The target is a PTS EIIB type-3 domain-containing protein from Eubacteriales, and the sequence used may be a single domain of it. The site is a helical face carrying both positive and negative charges, together with a neighbouring strand and loop.

Target sequence: MKKFLVICKNTGQATAFKRVVLEHSEDNNLPIKWFFADDKNYLNTISEEGVDLVLISPEVILIEKQIKEALDKKGIEYFSMKPIDFGLRRMEKLMPMLEPYINKQD

Starting binder, a nanobody (VHH): QVQLVETGGGLVQPGGSLKLSCAASGSIDDIFRMGWYRQAPGKQRELVATMRDDKSSISEDSVKGRFTISRDNAKNTVYLQMNSLKPEDTAVYYCNALGLDGQGEEYWGQGTQVTVSS

This is the structural model for those sequences.
């Protein structure tokens, strides 16, 4: 079971994204436990749960550099989602980005 | 905050039936998934059944055909109809809910005891 964290806010776009990733993961029986946190809480989520991958949403673009620096210091892998993939919830575009981390051996 | 309250547990003979109910109360906007887990003495907690707000459901193989999950989205309530109960169904049954609000919080009830015994 891999643990993926999405850094996002409490917008309607973020709620729609949360629903689609949960539905997609369950419908395809993917070995992923999803976590969601905003820019104020993501470090607490990482500390409490431990994560294998962080997806940085465009919603936190203004502090993205600070987020990347913090993740680099913790040795946590991440990528920034393209705005179109987040906004249109394009799972077919996100899955190739996720697959290496799903299959990664511990 | 959100609270999950289970009802409907109890003592029943083998072959009997029980219906569990779990209502979510508090500040709840969107509950993506509700369901039931169980834990027998000396065992790990295991999935029994879950249902998403779109009514798609998953059940463990050992309960398929005997247990039916249903959900009333307007009441934020999930039900588990348990038929043809067996001694191996004896466990504490926990309600679980996954919300879409905020950080996608997972909630657990306190549990209700189901005992299947002659």
């Amino acid at each position: 079971m891999k643990k993926f964290l999405v850094i996002c806010k409490n917008t309607g776009q973020a709620t729609a994204f949360k629903r689609v990733v949960l539905e997609h993961s369950e419908d395809n029986n993917l070995p992923i436990k999803w976590f969601f946190a905003d820019d104020k809480n993501y470090l607490n989520t990482i500390s409490e749960e431990g994560v294998d991958l962080v997806l940085i949403s465009p919603e936190v673009i203004l502090i993205e550099k600070q987020i990347k620096e913090a993740l680099d210091k913790k040795g946590i892998e991440y990528f920034s989602m393209k705005p179109i993939d987040f906004g249109l919830r394009r799972m077919e575009k996100l899955m190739p980005m996720l697959e290496p981390y799903i299959n990664k051996q511990d | 905050q959100v609270q999950l309250v289970e009802t409907g547990g109890g003592l029943v003979q083998p072959g009997g039936s029980l219906k569990l109910s779990c209502a979510a109360s508090g500040s709840i906007d969107d509950i993506f998934r509700m369901g039931w887990y169980r834990q027998a003495p000396g065992k790990q907690r295991e999935l029994v059944a879950t249902m998403r707000d779109d009514k798609s459901s998953i059940s463990e193989d050992s309960v398929k055909g005997r247990f039916t999950i249903s959900r009333d989205n307007a009441k934020n309530t999930v039900y588990l109809q348990m038929n043809s109960l067996k001694p191996e169904d004896t466990a504490v049954y926990y309600c679980n809910a996954l919300g879409l609000d905020g950080q996608g919080e997972e909630y657990w009830g306190q549990g209700t005891q189901v005992t299947v015994s002659s």

All structures and binding effects here are computed rather than measured, so they are best read as plausible estimates. Numbering is sequential along each chain and follows no antibody scheme.

At the start, the binder's F32 in CDR1 rests on target L22, E23 and E26, while its R33 forms a salt bridge with target E26. In CDR2, R52 pairs with target E26 and D27, D53 pairs with target R19, and D54 lies near the like charge of target E23. In CDR3, L100 lies against target T15, K18 and R19, and Q103 reaches target F36 and A37.

Candidate 1 is R33H/R52K/L100P/G102R. Both original arginines form salt bridges with the target's acidic patch, while L100 and G102 make backbone hydrogen bonds to target K18. The set is predicted to weaken binding greatly and is dropped. No reliable pose emerges, so disrupted salt bridges and a distorted CDR3 are only possible explanations.

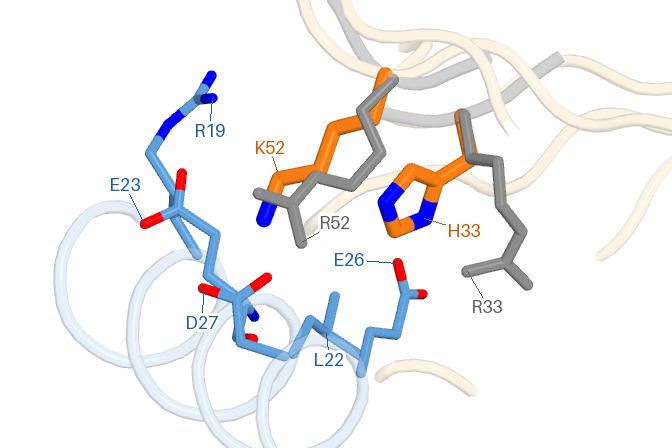
R33H and R52K are overlaid on the earlier pose near target E23, E26 and D27, with old side chains gray, new ones orange and target residues blue. Dashes in these pictures mark polar contacts in a single prediction; the text counts only contacts that most of the models share.

Candidate 2, I31F/F32Y/D101R/Q103N, changes F32 on the helix and Q103 by the strand, along with I31, which has no steady contact, and D101, which grazes target K18. It is predicted to strengthen binding and becomes the running best. Y32 keeps the old packing, adds target R19, and hydrogen-bonds to target E26 and the backbone of E23. The other three new residues touch little or nothing. The added hydroxyl is thus the likeliest source of the gain, though it is not tested alone.

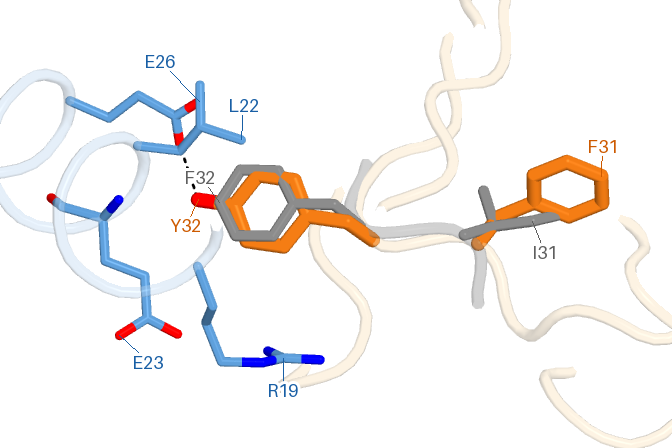
F32Y and I31F are shown with target R19, L22, E23 and E26.

Candidate 3 makes one CDR3 mutation, R101S, where the arginine only brushes target T15. Predicted binding is essentially unchanged, and R101 stays. The serine lightly touches target N10, T15 and K18, and binder E106 gains a salt bridge with target K33. The arginine therefore seems to contribute little.

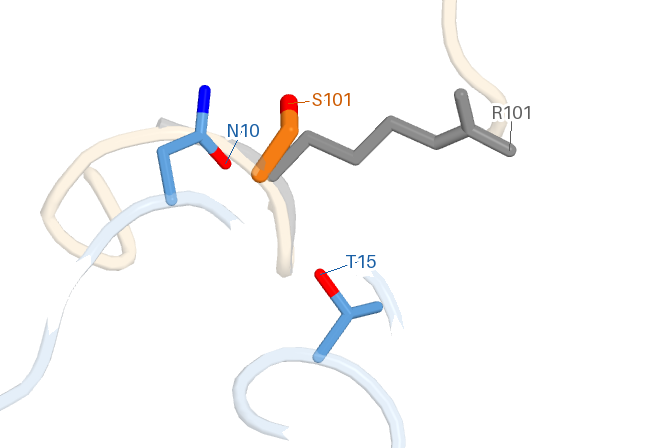
R101S is shown beside target N10 and T15.

In candidate 4, Y32Q/R52G/R101L/G102H replaces the tyrosine on the helix, the arginine paired with target E26 and D27, the peripheral R101 and the glycine bonded to target K18. Binding is predicted to weaken sharply, so the running best stands. The binder cannot be placed with confidence, plausibly because it gives up an aromatic ring and a charged anchor together.

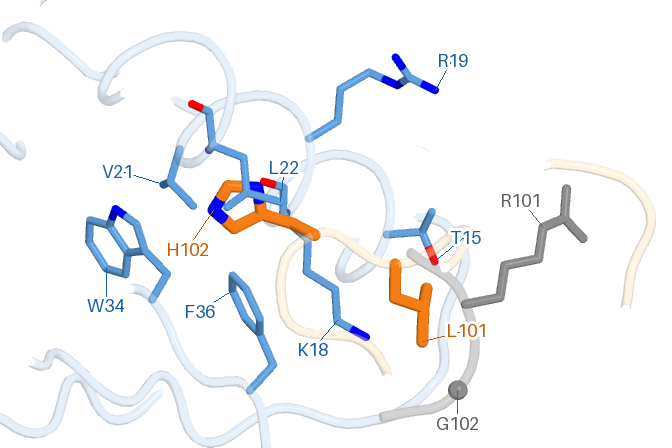
G102H and R101L are overlaid on the earlier pose near target T15, K18, W34 and F36.

Candidate 5 is G104L, at a CDR3 glycine that only grazes target K18. This mutation is predicted to strengthen binding greatly and is carried forward. L104 packs against target L22 and F36, spanning helix and strand. Its neighbour N103 now settles onto target F35 and F36 and hydrogen-bonds to the F36 backbone. The leucine probably covers a hydrophobic patch that glycine leaves open, steadying the loop as it does so.

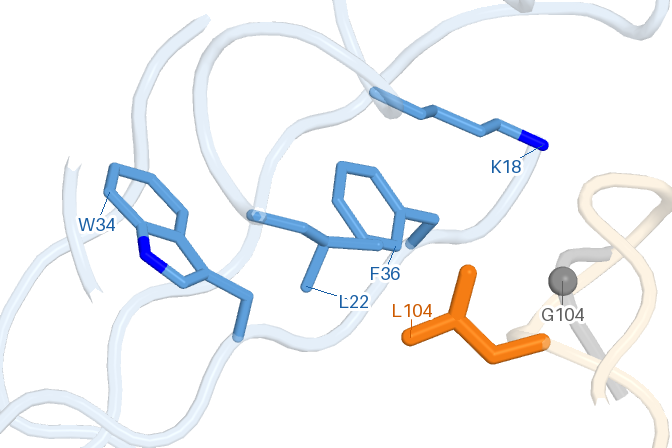
G104L is shown with target K18, L22, W34 and F36.

Candidate 6 combines D53W/L100D/R101W/N103F. D53 pairs with target R19, L100 lies along the helix, R101 skims target N10 and K18, and N103 holds the strand. The combination is predicted to weaken binding severely and is discarded. There is no dependable pose to inspect, but losing a salt bridge and putting a charge in place of L100 could both be costly.

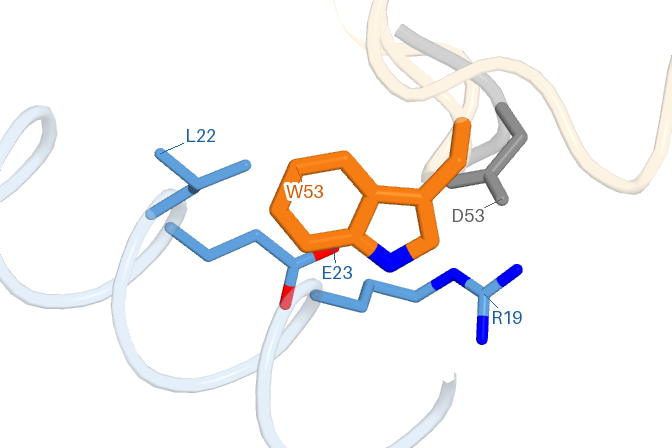
D53W is overlaid on the earlier pose beside target R19, L22 and E23.

Candidate 7, G99D/R101S/N103Q, alters a glycine with no steady contact, the lightly touching R101 and the asparagine bonded to the target F36 backbone. Predicted binding weakens greatly, and none of the three is kept. Q103 shifts toward target A37, N41 and T45 and loses that backbone bond, while binder L100 stops packing against target K18. Since R101S alone is neutral in an earlier background, suspicion falls on the longer glutamine or on G99D restricting the loop.

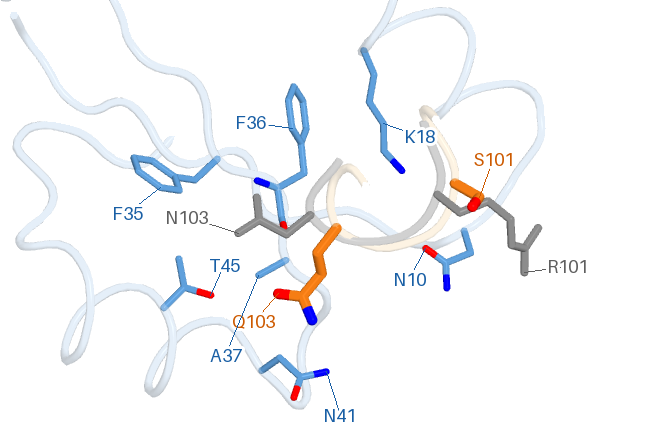
N103Q and R101S are shown with target K18, F36, A37, N41 and T45.

Candidate 8 is Y32F/D53L/N103R. The original residues all make polar contacts: Y32 with target E23 and E26, D53 with target R19, and N103 with target F36. The mutations are predicted to weaken binding by a wide margin and are set aside. The pose is uncertain, perhaps because all three CDRs lose a polar anchor at once.

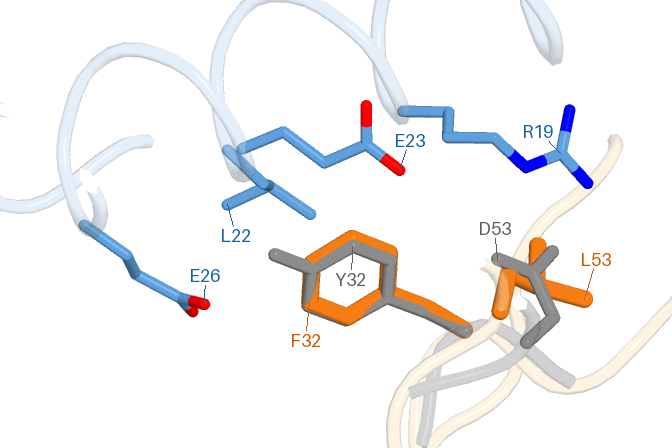
Y32F and D53L are overlaid on the earlier pose with target R19, L22, E23 and E26.

Candidate 9, L100I, swaps the leucine lying against target T15, K18 and R19 for its isomer. It is predicted to weaken binding, so leucine remains. I100 keeps the backbone bond to target K18 but no longer packs against it, and binder N103 loses its contact with target F35 and its bond to F36. Branching closer to the backbone probably nudges the loop out of its better fit.

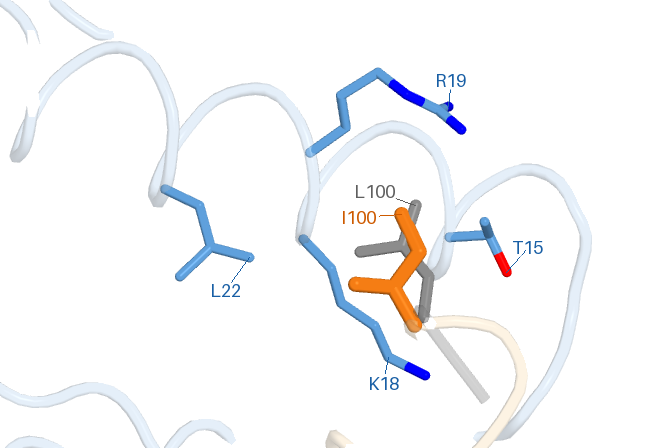
L100I is shown with target T15, K18, R19 and L22.

Candidate 10 changes CDR2 with D53E/K55G/S57T. D53 pairs with target R19 but sits near the like charge of target E23, while K55 and S57 have no steady contacts. Binding is predicted to strengthen, making this the running best. E53 keeps the salt bridge without the close approach to target E23. Binder F31 also gains a backbone hydrogen bond to target R19, and binder I58 meets target E26. Glutamate's extra reach may ease the repulsion, although the other two mutations could help by reshaping the loop.

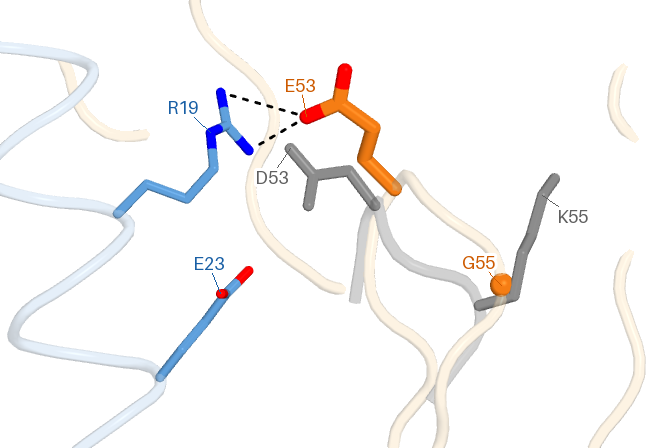
D53E and K55G are shown with target R19 and E23.

In candidate 11, D30S/R101E/N103L replaces a CDR1 aspartate resting on target T15, the peripheral R101 and the asparagine on the strand. This is predicted to weaken binding greatly and is not adopted. S30 has no steady contact, L103 packs only against target A37, and the new contacts of binder F31 and I58 disappear. One likely factor is that a leucine side chain cannot hydrogen-bond to the strand.

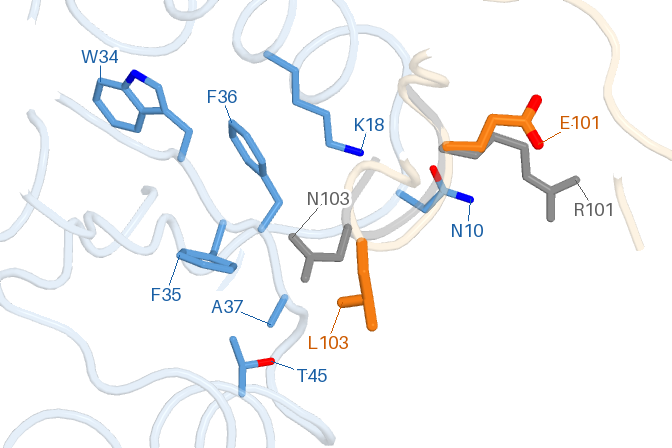
N103L and R101E are shown with target K18, F35, F36 and A37.

Candidate 12, D30Y/Y32H/E53G/L100F, changes four residues that together contact the target helix from T15 to E26. Predicted binding falls steeply, leaving the running best in place. Without a trustworthy pose, the cause is unclear, though the lost salt bridge to target R19 and bulkier rings near target T15 are both suspects.

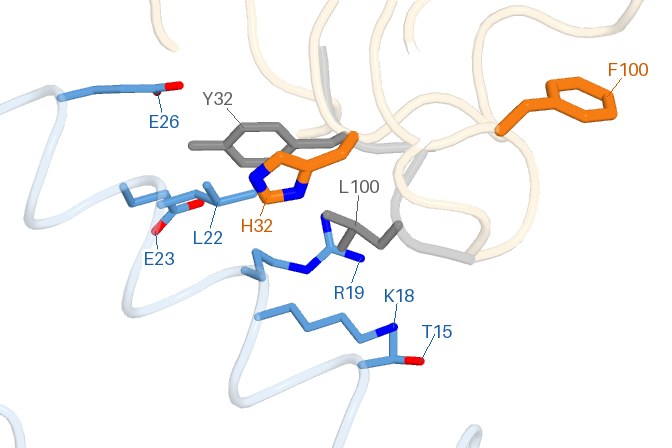
Y32H and L100F are overlaid on the earlier pose near target T15, K18, R19, E23 and E26.

Candidate 13 is D30E/Y32F/L100D/G102Q. D30, Y32 and L100 pack along the helix, and G102 bonds to target K18. The set is predicted to weaken binding heavily and is dropped. No clear pose results. Removing the tyrosine hydroxyl and the leucine's hydrophobic surface may explain this, but the effects cannot be separated.

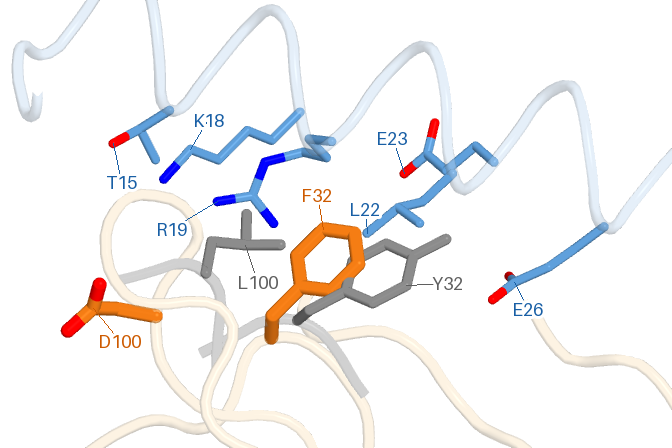
Y32F and L100D are overlaid on the earlier pose with target T15, K18, R19, E23 and E26.

Candidate 14, R52S/G102H/N103Y/L104W, replaces the arginine paired with target E26 and D27 and the CDR3 stretch touching target K18, L22, F35 and F36. Binding is predicted to weaken greatly, and the running best holds. The binder finds no convincing placement, possibly because three rings crowd the loop just as the R52 salt bridges vanish.

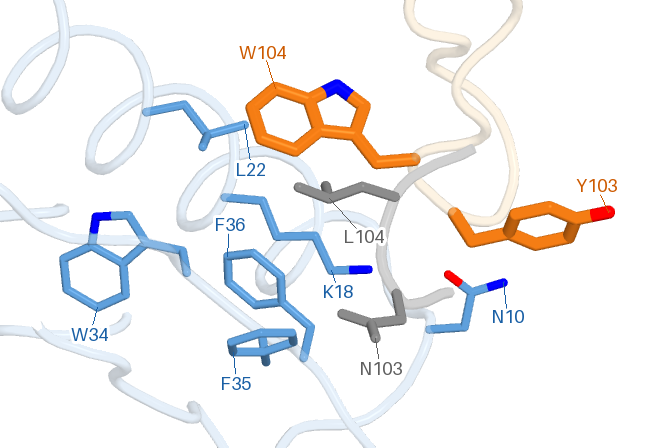
L104W and N103Y are overlaid on the earlier pose near target L22, W34, F35 and F36.

Candidate 15 brings Y32A/G102I/L104M to the tyrosine on the helix, the glycine at target K18 and the leucine on target L22 and F36. It is predicted to weaken binding sharply and goes no further. The binder adopts a different pose in which none of the three new residues has a steady contact, suggesting that the originals help set its orientation.

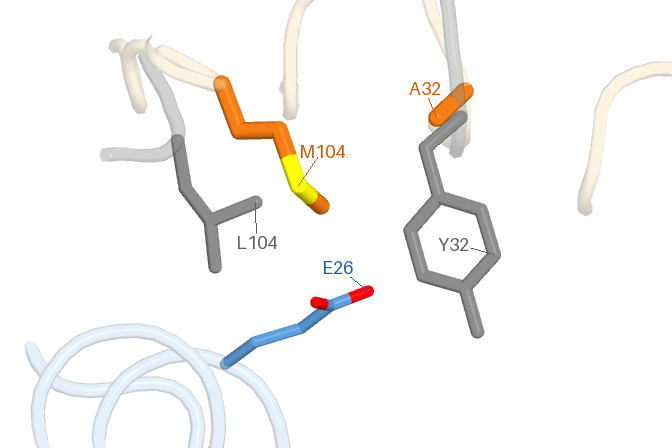
L104M and Y32A are shown with target E26, with the old binder overlaid on the new pose.

Candidate 16 is L104I, at the leucine spanning target L22 and F36. The swap is predicted to weaken binding greatly, so L104 is retained. I104 still touches both partners, but binder D30 loses target T15 and binder F31 loses its bond to target R19. The local contacts do not explain so large a drop, though the altered branching may tilt the binder.

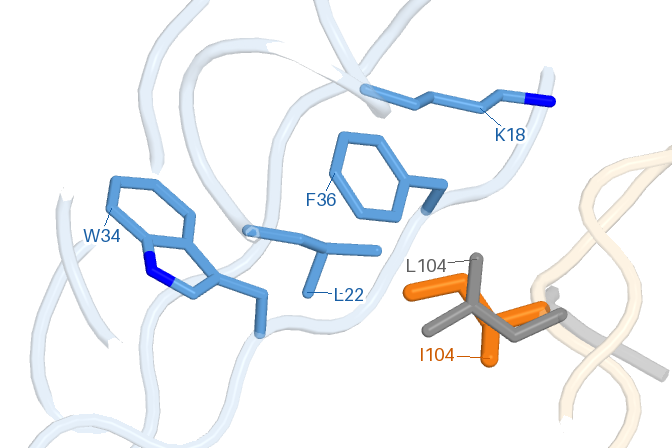
L104I is shown with target K18, L22, W34 and F36.

Candidate 17, G102K, adds a long, charged side chain where glycine makes a backbone bond to target K18. It is predicted to weaken binding and is not kept. K102 makes backbone bonds to target N10 and K18, but binder N103 slips off target F35. The loop may need glycine's flexibility, or a positive charge may be unwelcome near target K18.

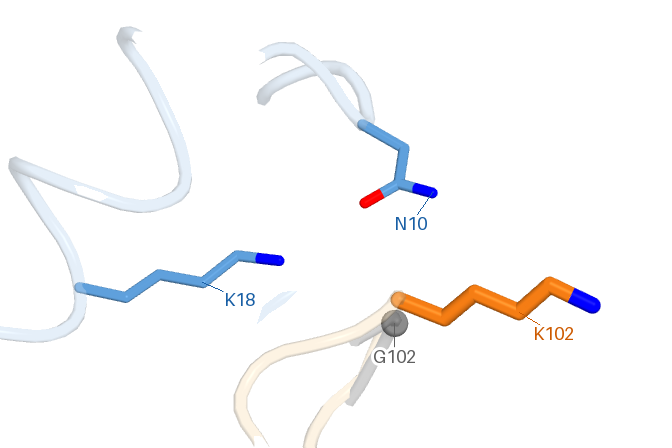
G102K is shown beside target N10 and K18.

The best design overall is candidate 10, which accumulates I31F/F32Y/D53E/K55G/S57T/D101R/Q103N/G104L. Its interface is confidently modelled, and it is predicted to bind far more strongly than the starting nanobody.

Final sequence: QVQLVETGGGLVQPGGSLKLSCAASGSIDDFYRMGWYRQAPGKQRELVATMREDGSTISEDSVKGRFTISRDNAKNTVYLQMNSLKPEDTAVYYCNALGLRGNLEEYWGQGTQVTVSS

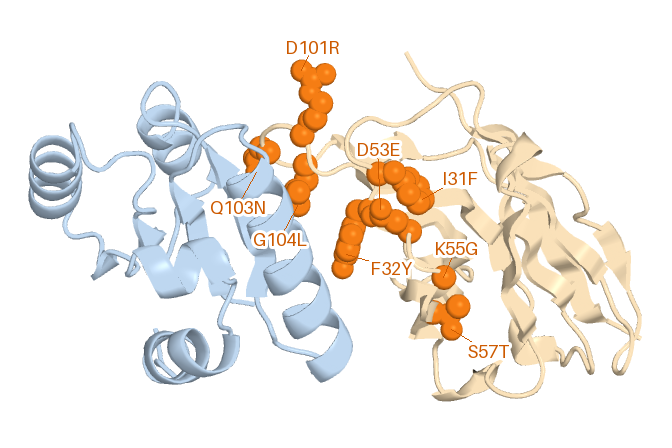
The whole final complex is shown with the target pale blue, the binder pale orange and the side chains that differ from the start as orange spheres.

The predictions favor a binder that grips both the helix and the adjacent strand. On the helix, they favor tyrosine at binder position 32 for packing and hydrogen bonding, R33 and R52 facing the target's acidic E26 and D27 patch, and an acid at 53, probably glutamate, for target R19. These preferences rest on contacts and grouped mutations, as does the case for asparagine at 103 against the target F36 backbone.

Single mutations give firmer support in CDR3, favoring leucine at 104 across target L22 and F36, leucine at 100 along target T15, K18 and R19, and glycine over lysine at 102. Position 101 accepts either arginine or serine. The predictions argue against isoleucine in place of either leucine, against crowding positions 102 to 104 with bulkier residues, and against removing several anchoring contacts at once.